The target is a MalT-like TPR region domain-containing protein from Hungatella hathewayi.

Target sequence: MSLSNRLIQQYQNSMTTNHSVFREVLKMTEECLTLAEHEFEKKGAVYMSLGNLYVTVEDWKKALEYFKLAKKQFTISNSRYLESAEMAIGIYENY

Starting nanobody, numbered sequentially: QVQLVESGGGLVQPGGSLRLSCAASRSISGLVYTGWYRQAPGKERESVASHYRGGKTEYADSVKGRFTISRDNAKNTVYLQMNSLKPEDTAVYYCTTWGKGAFEPSWGQGTQVTVSS

Computed backbone of the complex, before any changes:
Amino acid sequence: MSLSNRLIQQYQNSMTTNHSVFREVLKMTEECLTLAEHEFEKKGAVYMSLGNLYVTVEDWKKALEYFKLAKKQFTISNSRYLESAEMAIGIYENY
Amino acid sequence: QVQLVESGGGLVQPGGSLRLSCAASRSISGLVYTGWYRQAPGKERESVASHYRGGKTEYADSVKGRFTISRDNAKNTVYLQMNSLKPEDTAVYYCTTWGKGAFEPSWGQGTQVTVSS
Repeated sequence: MSLSNRLIQQYQNSMTTNHSVFREVLKMTEECLTLAEHEFEKKGAVYMSLGNLYVTVEDWKKALEYFKLAKKQFTISNSRYLESAEMAIGIYENY
Repeated sequence: QVQLVESGGGLVQPGGSLRLSCAASRSISGLVYTGWYRQAPGKERESVASHYRGGKTEYADSVKGRFTISRDNAKNTVYLQMNSLKPEDTAVYYCTTWGKGAFEPSWGQGTQVTVSS
């Protein structure tokens, strides 16, 4: 599990949403995306993390955009996480 | 993190009915997704029925009109009512759930359903 996923889990486990914590986690997650640029599986995982991050602030449109990007990467990599991305899209389309 | 235990499987004749249960180790009222998948021998696991936030449901074409997914939040249990069973429905049935913000779903151990004359 990537560092960005662990940080998102820690943020989600907090009892309160903090705007400065959200921005810091977003910045770190976007840096992971740059580092994963050439690996479809890793890039897909970072996109899943970005989707989940925007779920925490209820930006459903951005969350869906990132889950769809994750699906594209996982399709190319034939990832075990393709099903997860498809499920996330279906779940949050109804928000 | 969520433990899921399926039950209610068994041997049934074609045309019969079964109700599968999936007991969760913690409250399901906060889950954003619950569903049922199945896997027949030598085949890939496939989605059978899904229950999304807001009560929307979705079914595989092969089971539409015959299967119904439901939830009982007080009992922390998800159900699959299976009617008009066919031999093609023979599979291990898995319960699955999705917590808000999860990276992947939680899965149960499965329960065998066998439809045979």

The structures and binding effects described here are plausible, but all are computed and none measured.

The first candidate makes the change V32S in the nanobody's CDR1, where valine rests against target I91. This is predicted to impair binding. The model finds no reliable placement for the binder, perhaps because a small polar side chain is a poor partner for isoleucine. The starting design remains the parent.

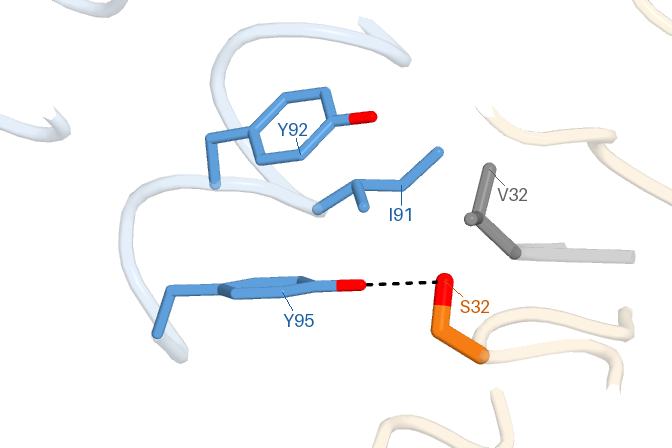
V32S beside target I91, Y92 and Y95, with the old side chain gray, the new one orange and target residues blue. Each close-up shows one of several predicted models, with close polar atoms joined by dashes; only those that persist from model to model count as bonds in the text.

The next candidate carries F103W in CDR3, where phenylalanine lies against target N5, A45, M48 and Y81. Computed binding goes up, and this becomes the parent. Tryptophan keeps those partners, reaches target M1 and S49, and forms a backbone hydrogen bond with target S84. The larger ring probably fills this mostly nonpolar site more completely.

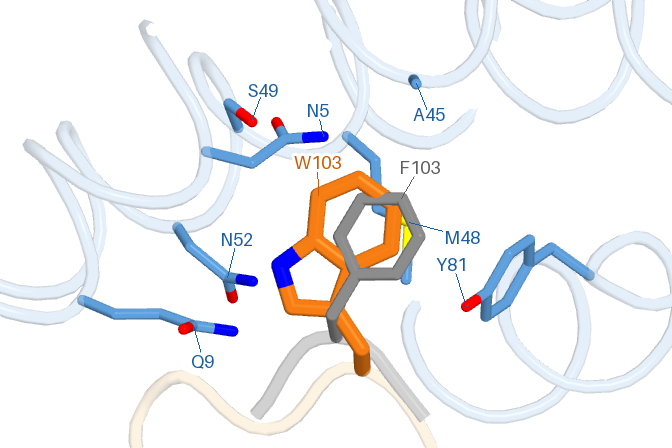
F103W among target N5, A45, M48, S49 and Y81.

Y33I, Y52E, E58L and G101V come together. In the parent, Y33 touches target M87 and I91, while Y52 covers target I91, N94 and Y95 and hydrogen-bonds to N94. Binder E58 grazes target N94, and G101 makes a backbone hydrogen bond with target N52. The set is predicted to be very damaging and is dropped. No dependable pose emerges, so the loss could come from the missing rings, the added bulk at 101 or the combination.

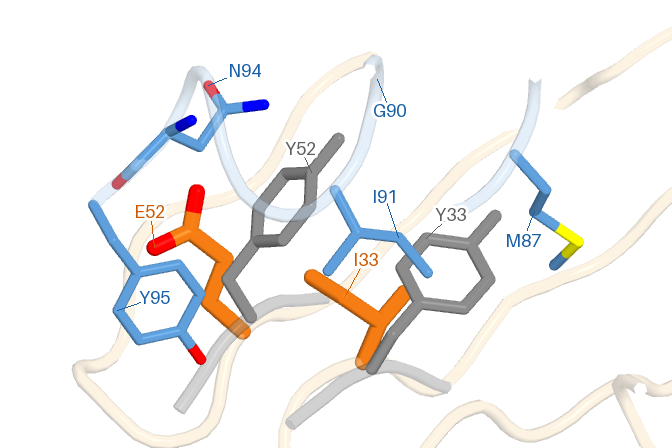
Y52E and Y33I laid onto the parent's pose, near target M87, I91, N94 and Y95.

Another candidate pairs R53L in CDR2 with W98I in CDR3. R53 contacts target Y95, including a backbone hydrogen bond, and W98 spans target S84, M87, A88 and I91. The pair is expected to reduce affinity sharply, and the parent stays. The binding mode becomes uncertain. Isoleucine may be too small to cover the helix face as tryptophan does, though R53L could also contribute.

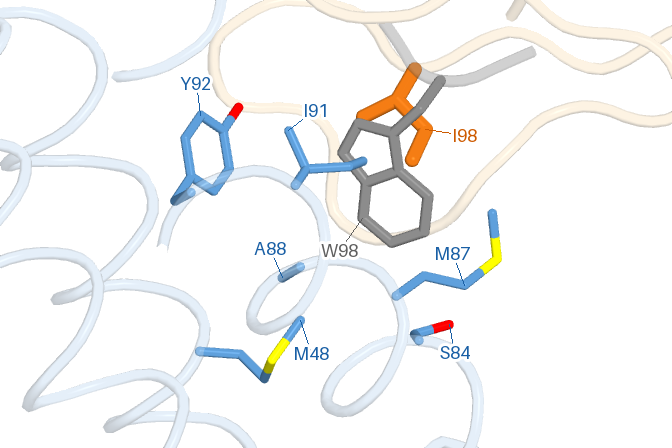
W98I near target S84, M87, A88 and I91.

Y33A, K56N, G99L and W103L follow. Y33 sits on target M87 and I91, K56 hydrogen-bonds to target N94, G99 brushes target Y92, and W103 occupies the site around target M48 and Y81. Computed binding goes down steeply, and none is kept. There is no trustworthy pose to inspect. Shrinking residue 103 is a reasonable suspect, given the earlier gain from enlarging it, but its effect is not isolated.

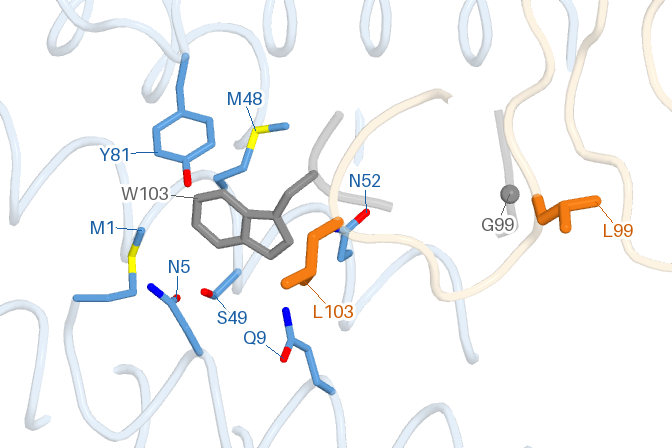
W103L and G99L laid onto the parent's pose, near target N5, M48, N52 and Y81.

Y52L alone replaces the CDR2 tyrosine that meets target I91, N94 and Y95. It is predicted to weaken binding and is not carried forward. Leucine still touches I91 and N94 but loses Y95 and the hydrogen bond to N94. New contacts elsewhere, such as binder W107 with target M87, do not compensate, which suggests that the tyrosine's ring and hydroxyl are useful here.

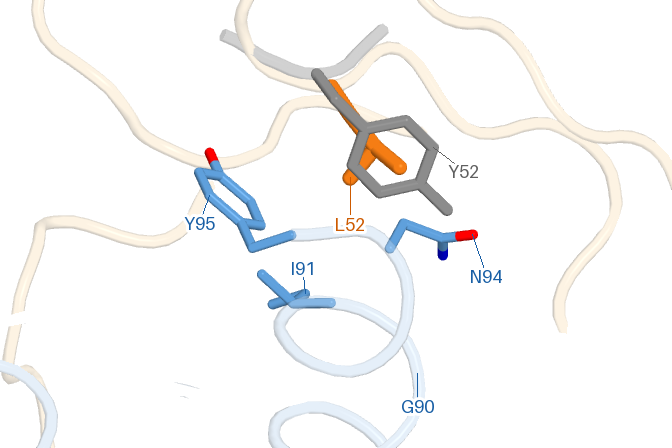
Y52L near target I91, N94 and Y95.

The next changes are E58N and K100R. Binder E58 only skims target N94, and K100 leans on target V55. Together they are expected to enhance affinity, and both enter the parent. N58 hydrogen-bonds to target N94, R100 keeps the V55 contact, and binder R53 gains a salt bridge with target E58. The new polar contacts may help, as may removing a negative charge when facing an acidic target.

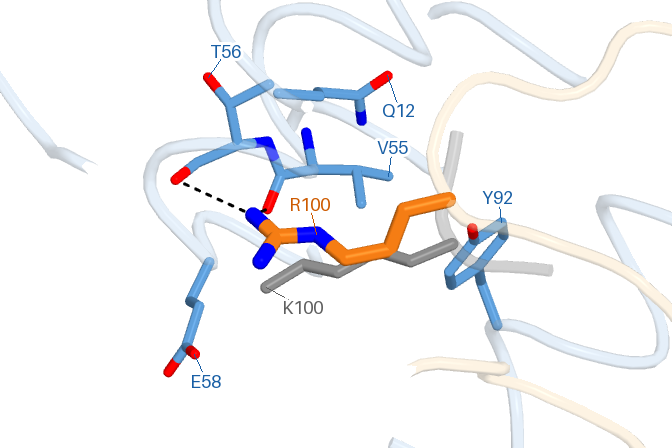
K100R near target V55, E58 and Y92.

V32A, K56L, A102V and W103M are combined. V32 now lies against target Y92 and Y95, and K56 hydrogen-bonds to target N94. A102 has a backbone hydrogen bond with target N52, and W103 sits by target M48 and Y81. The candidate is predicted to impair binding severely and is set aside. With no reliable complex, the cause stays open, although the large ring at 103 is again among the things removed.

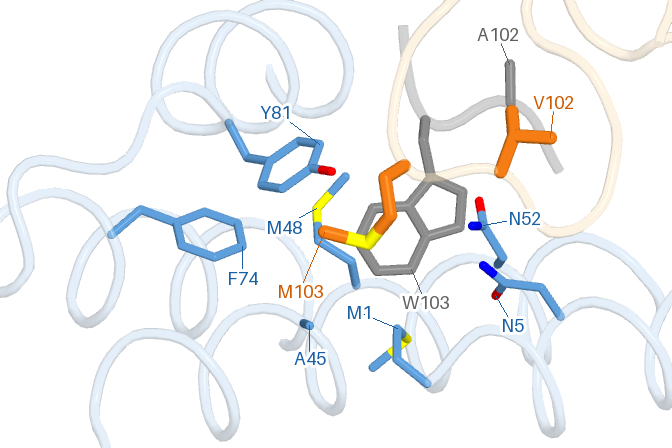
W103M and A102V near target A45, M48, N52 and Y81.

N58V replaces the binder asparagine that hydrogen-bonds to target N94. The change is predicted to be tolerated, with no clear gain, so the parent keeps N58. Valine makes only a glancing contact. The hydrogen bond therefore seems to matter little, and the earlier improvement may owe more to K100R or to losing the glutamate.

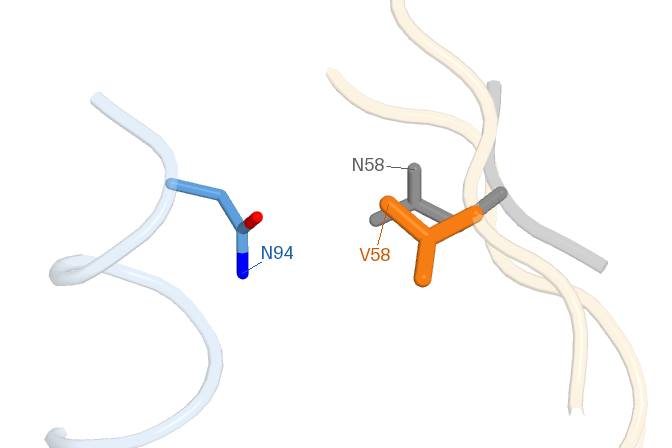
N58V beside target N94.

A further candidate carries V32A, G99N, G101D and P105G. V32 touches target Y92 and Y95, and G99 grazes Y92. G101 makes backbone hydrogen bonds with target Q12 and N52, and P105 rests on target M87. A large drop in affinity is expected, and the parent is unchanged. The binder cannot be placed with confidence. Glycine and proline both shape a backbone, so these changes may distort CDR3.

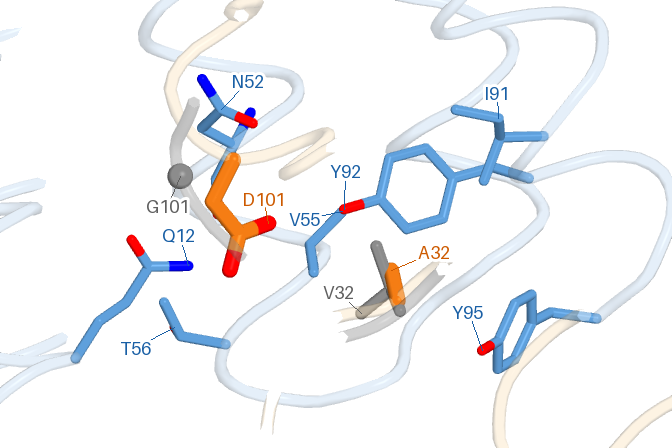
G101D and V32A laid onto the parent's pose, near target Q12, N52, Y92 and Y95.

G99E puts an acidic side chain in CDR3, where glycine has only a marginal contact with target Y92. Computed binding holds about level, and the parent is retained. Glutamate is just as marginal against Y92, so the position probably has room for a side chain but offers this one no useful partner.

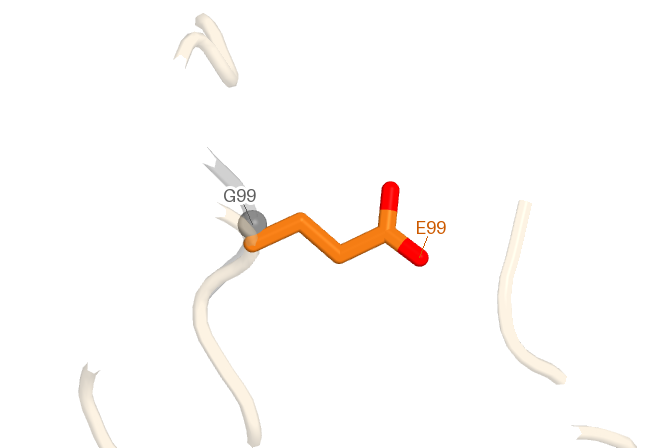
G99E, with no target residue close enough to be drawn.

V32A on its own trims the valine that contacts target Y92 and Y95. It is predicted to weaken binding, so the parent keeps valine. Alanine retains Y92 and the backbone hydrogen bond with Y95 but no longer lies against Y95. As with serine, the loss of nonpolar bulk is the likely cost.

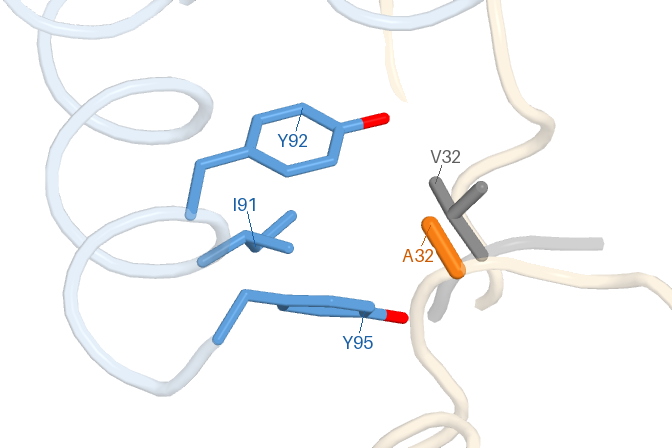
V32A near target I91, Y92 and Y95.

The next candidate combines V32A, T34S, R53G and G99E. V32 meets target Y92 and Y95, T34 has no lasting target contact, and G99 brushes target Y92. R53 lies against target Y95 and forms a salt bridge with target E58. The combination is predicted to be advantageous and becomes the parent. A32 and G53 keep their backbone hydrogen bonds with target Y95, and R100 takes over the salt bridge to target E58. Since V32A alone is unfavorable and G99E neutral, the gain presumably involves R53G, T34S or an interplay among the changes. The contacts do not fully explain it.

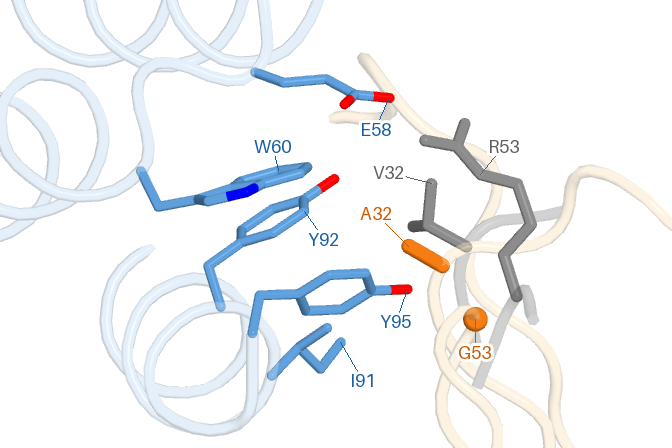
V32A and R53G near target E58, Y92 and Y95.

G30S and Y33V both alter CDR1. G30 makes no consistent target contact, while Y33 covers target M87 and I91. Computed binding goes far down, and both are discarded. No pose is well supported. Valine may leave that nonpolar patch poorly covered, or serine may disturb a loop shape that depends on glycine.

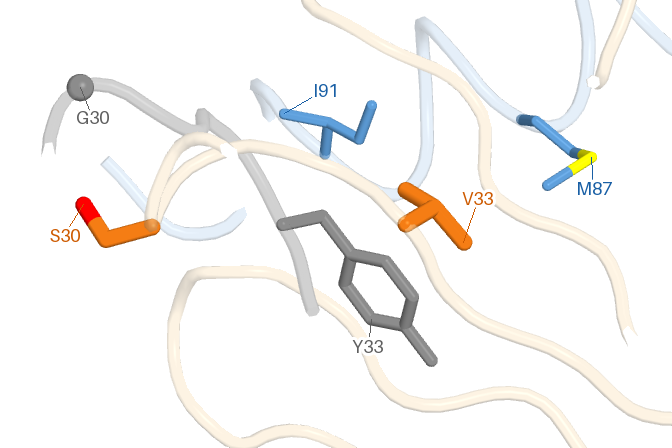
Y33V and G30S with target M87 and I91.

K56T is tried with R100Y. K56 hydrogen-bonds to target N94, and R100 touches target V55 while pairing with target E58. This is expected to reduce affinity, and the parent stands. T56 hardly reaches N94. Y100 keeps V55, adds target Y92 and Y95 and hydrogen-bonds to Y95, but the salt bridge is gone. The added aromatic contact apparently fails to repay what the long, basic side chains provided.

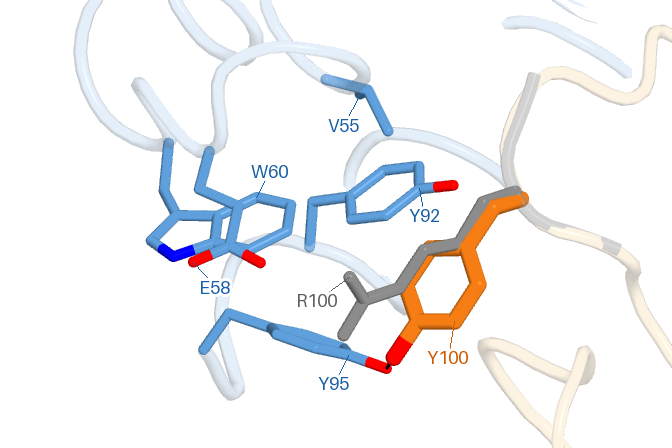
R100Y among target V55, E58, Y92 and Y95.

Y33I, Y52L, G54V and E104D come as a set. Y33 contacts target M87 and I91, Y52 contacts target I91, N94 and Y95, G54 skims Y95, and E104 forms a salt bridge with target R80. The set is predicted to be highly damaging and is not adopted. It gives no credible pose. Y52L, unfavorable by itself, probably accounts for part of the loss.

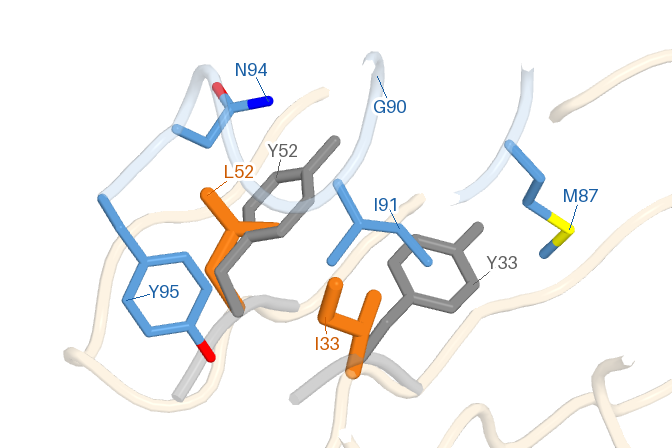
Y52L and Y33I laid onto the parent's pose, near target M87, I91, N94 and Y95.

Y33A is paired with P105Y. Both old residues touch target M87, and Y33 also touches target I91. Computed binding is essentially unchanged, and the parent is kept. A33 retains only I91, while Y105 covers both M87 and I91, so the new ring may stand in for the old one. Elsewhere, binder W98 loses contact with target S84, A102 its hydrogen bond with target N52, and E104 its salt bridge with target R80, possibly offsetting any benefit.

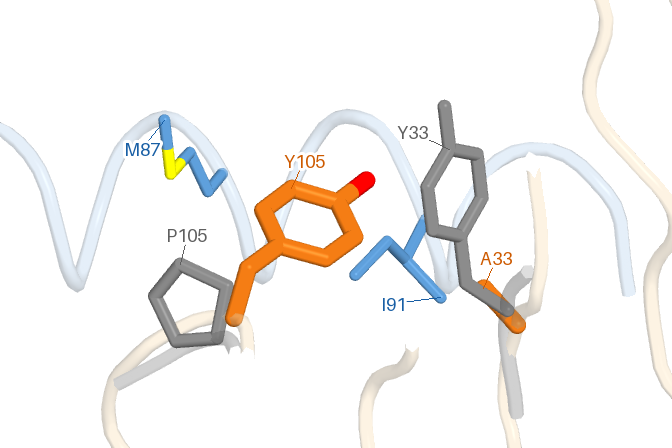
P105Y and Y33A beside target M87 and I91.

The best design overall carries V32A, T34S, R53G, E58N, G99E, K100R and F103W. It is predicted to bind far better than the start, with moderate confidence in the modelled interface.

Final sequence: QVQLVESGGGLVQPGGSLRLSCAASRSISGLAYSGWYRQAPGKERESVASHYGGGKTNYADSVKGRFTISRDNAKNTVYLQMNSLKPEDTAVYYCTTWERGAWEPSWGQGTQVTVSS

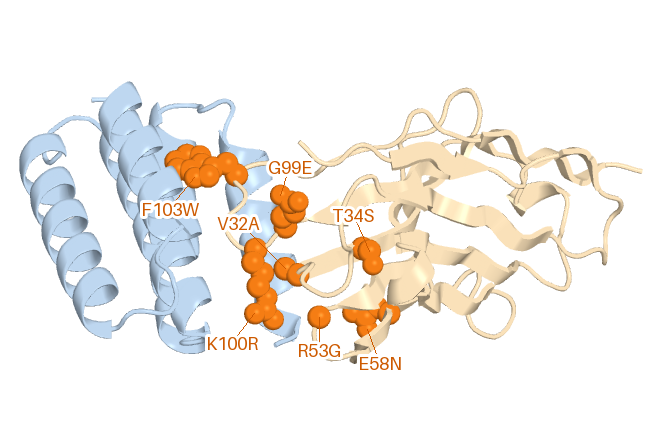
The whole final complex, with the target pale blue, the binder pale orange and side chains that differ from the start as orange spheres.

Against this target, the predictions favor aromatic side chains on its nonpolar patches. The clearest cases are tryptophan at binder position 103, against target A45, M48 and Y81, and tyrosine at 52, against target I91, N94 and Y95. The helix face at target M87 and I91 is covered by binder W98 and Y33, although a tyrosine at 105 appears able to substitute for the latter.

Around these patches, the favored design places arginine at 100 by target V55 and E58, lysine at 56 by target N94, and glutamate at 104 by target R80. Binder G101 and A102 form backbone hydrogen bonds with target N52. These choices are less certain, since none is changed alone. Binder positions 58 and 99 look permissive, and position 32 prefers valine to serine or alanine, except that alanine is accommodated alongside T34S, R53G and G99E. The predictions argue against removing interface rings without replacing their coverage and, more tentatively, against crowding the small residues at 101 and 102.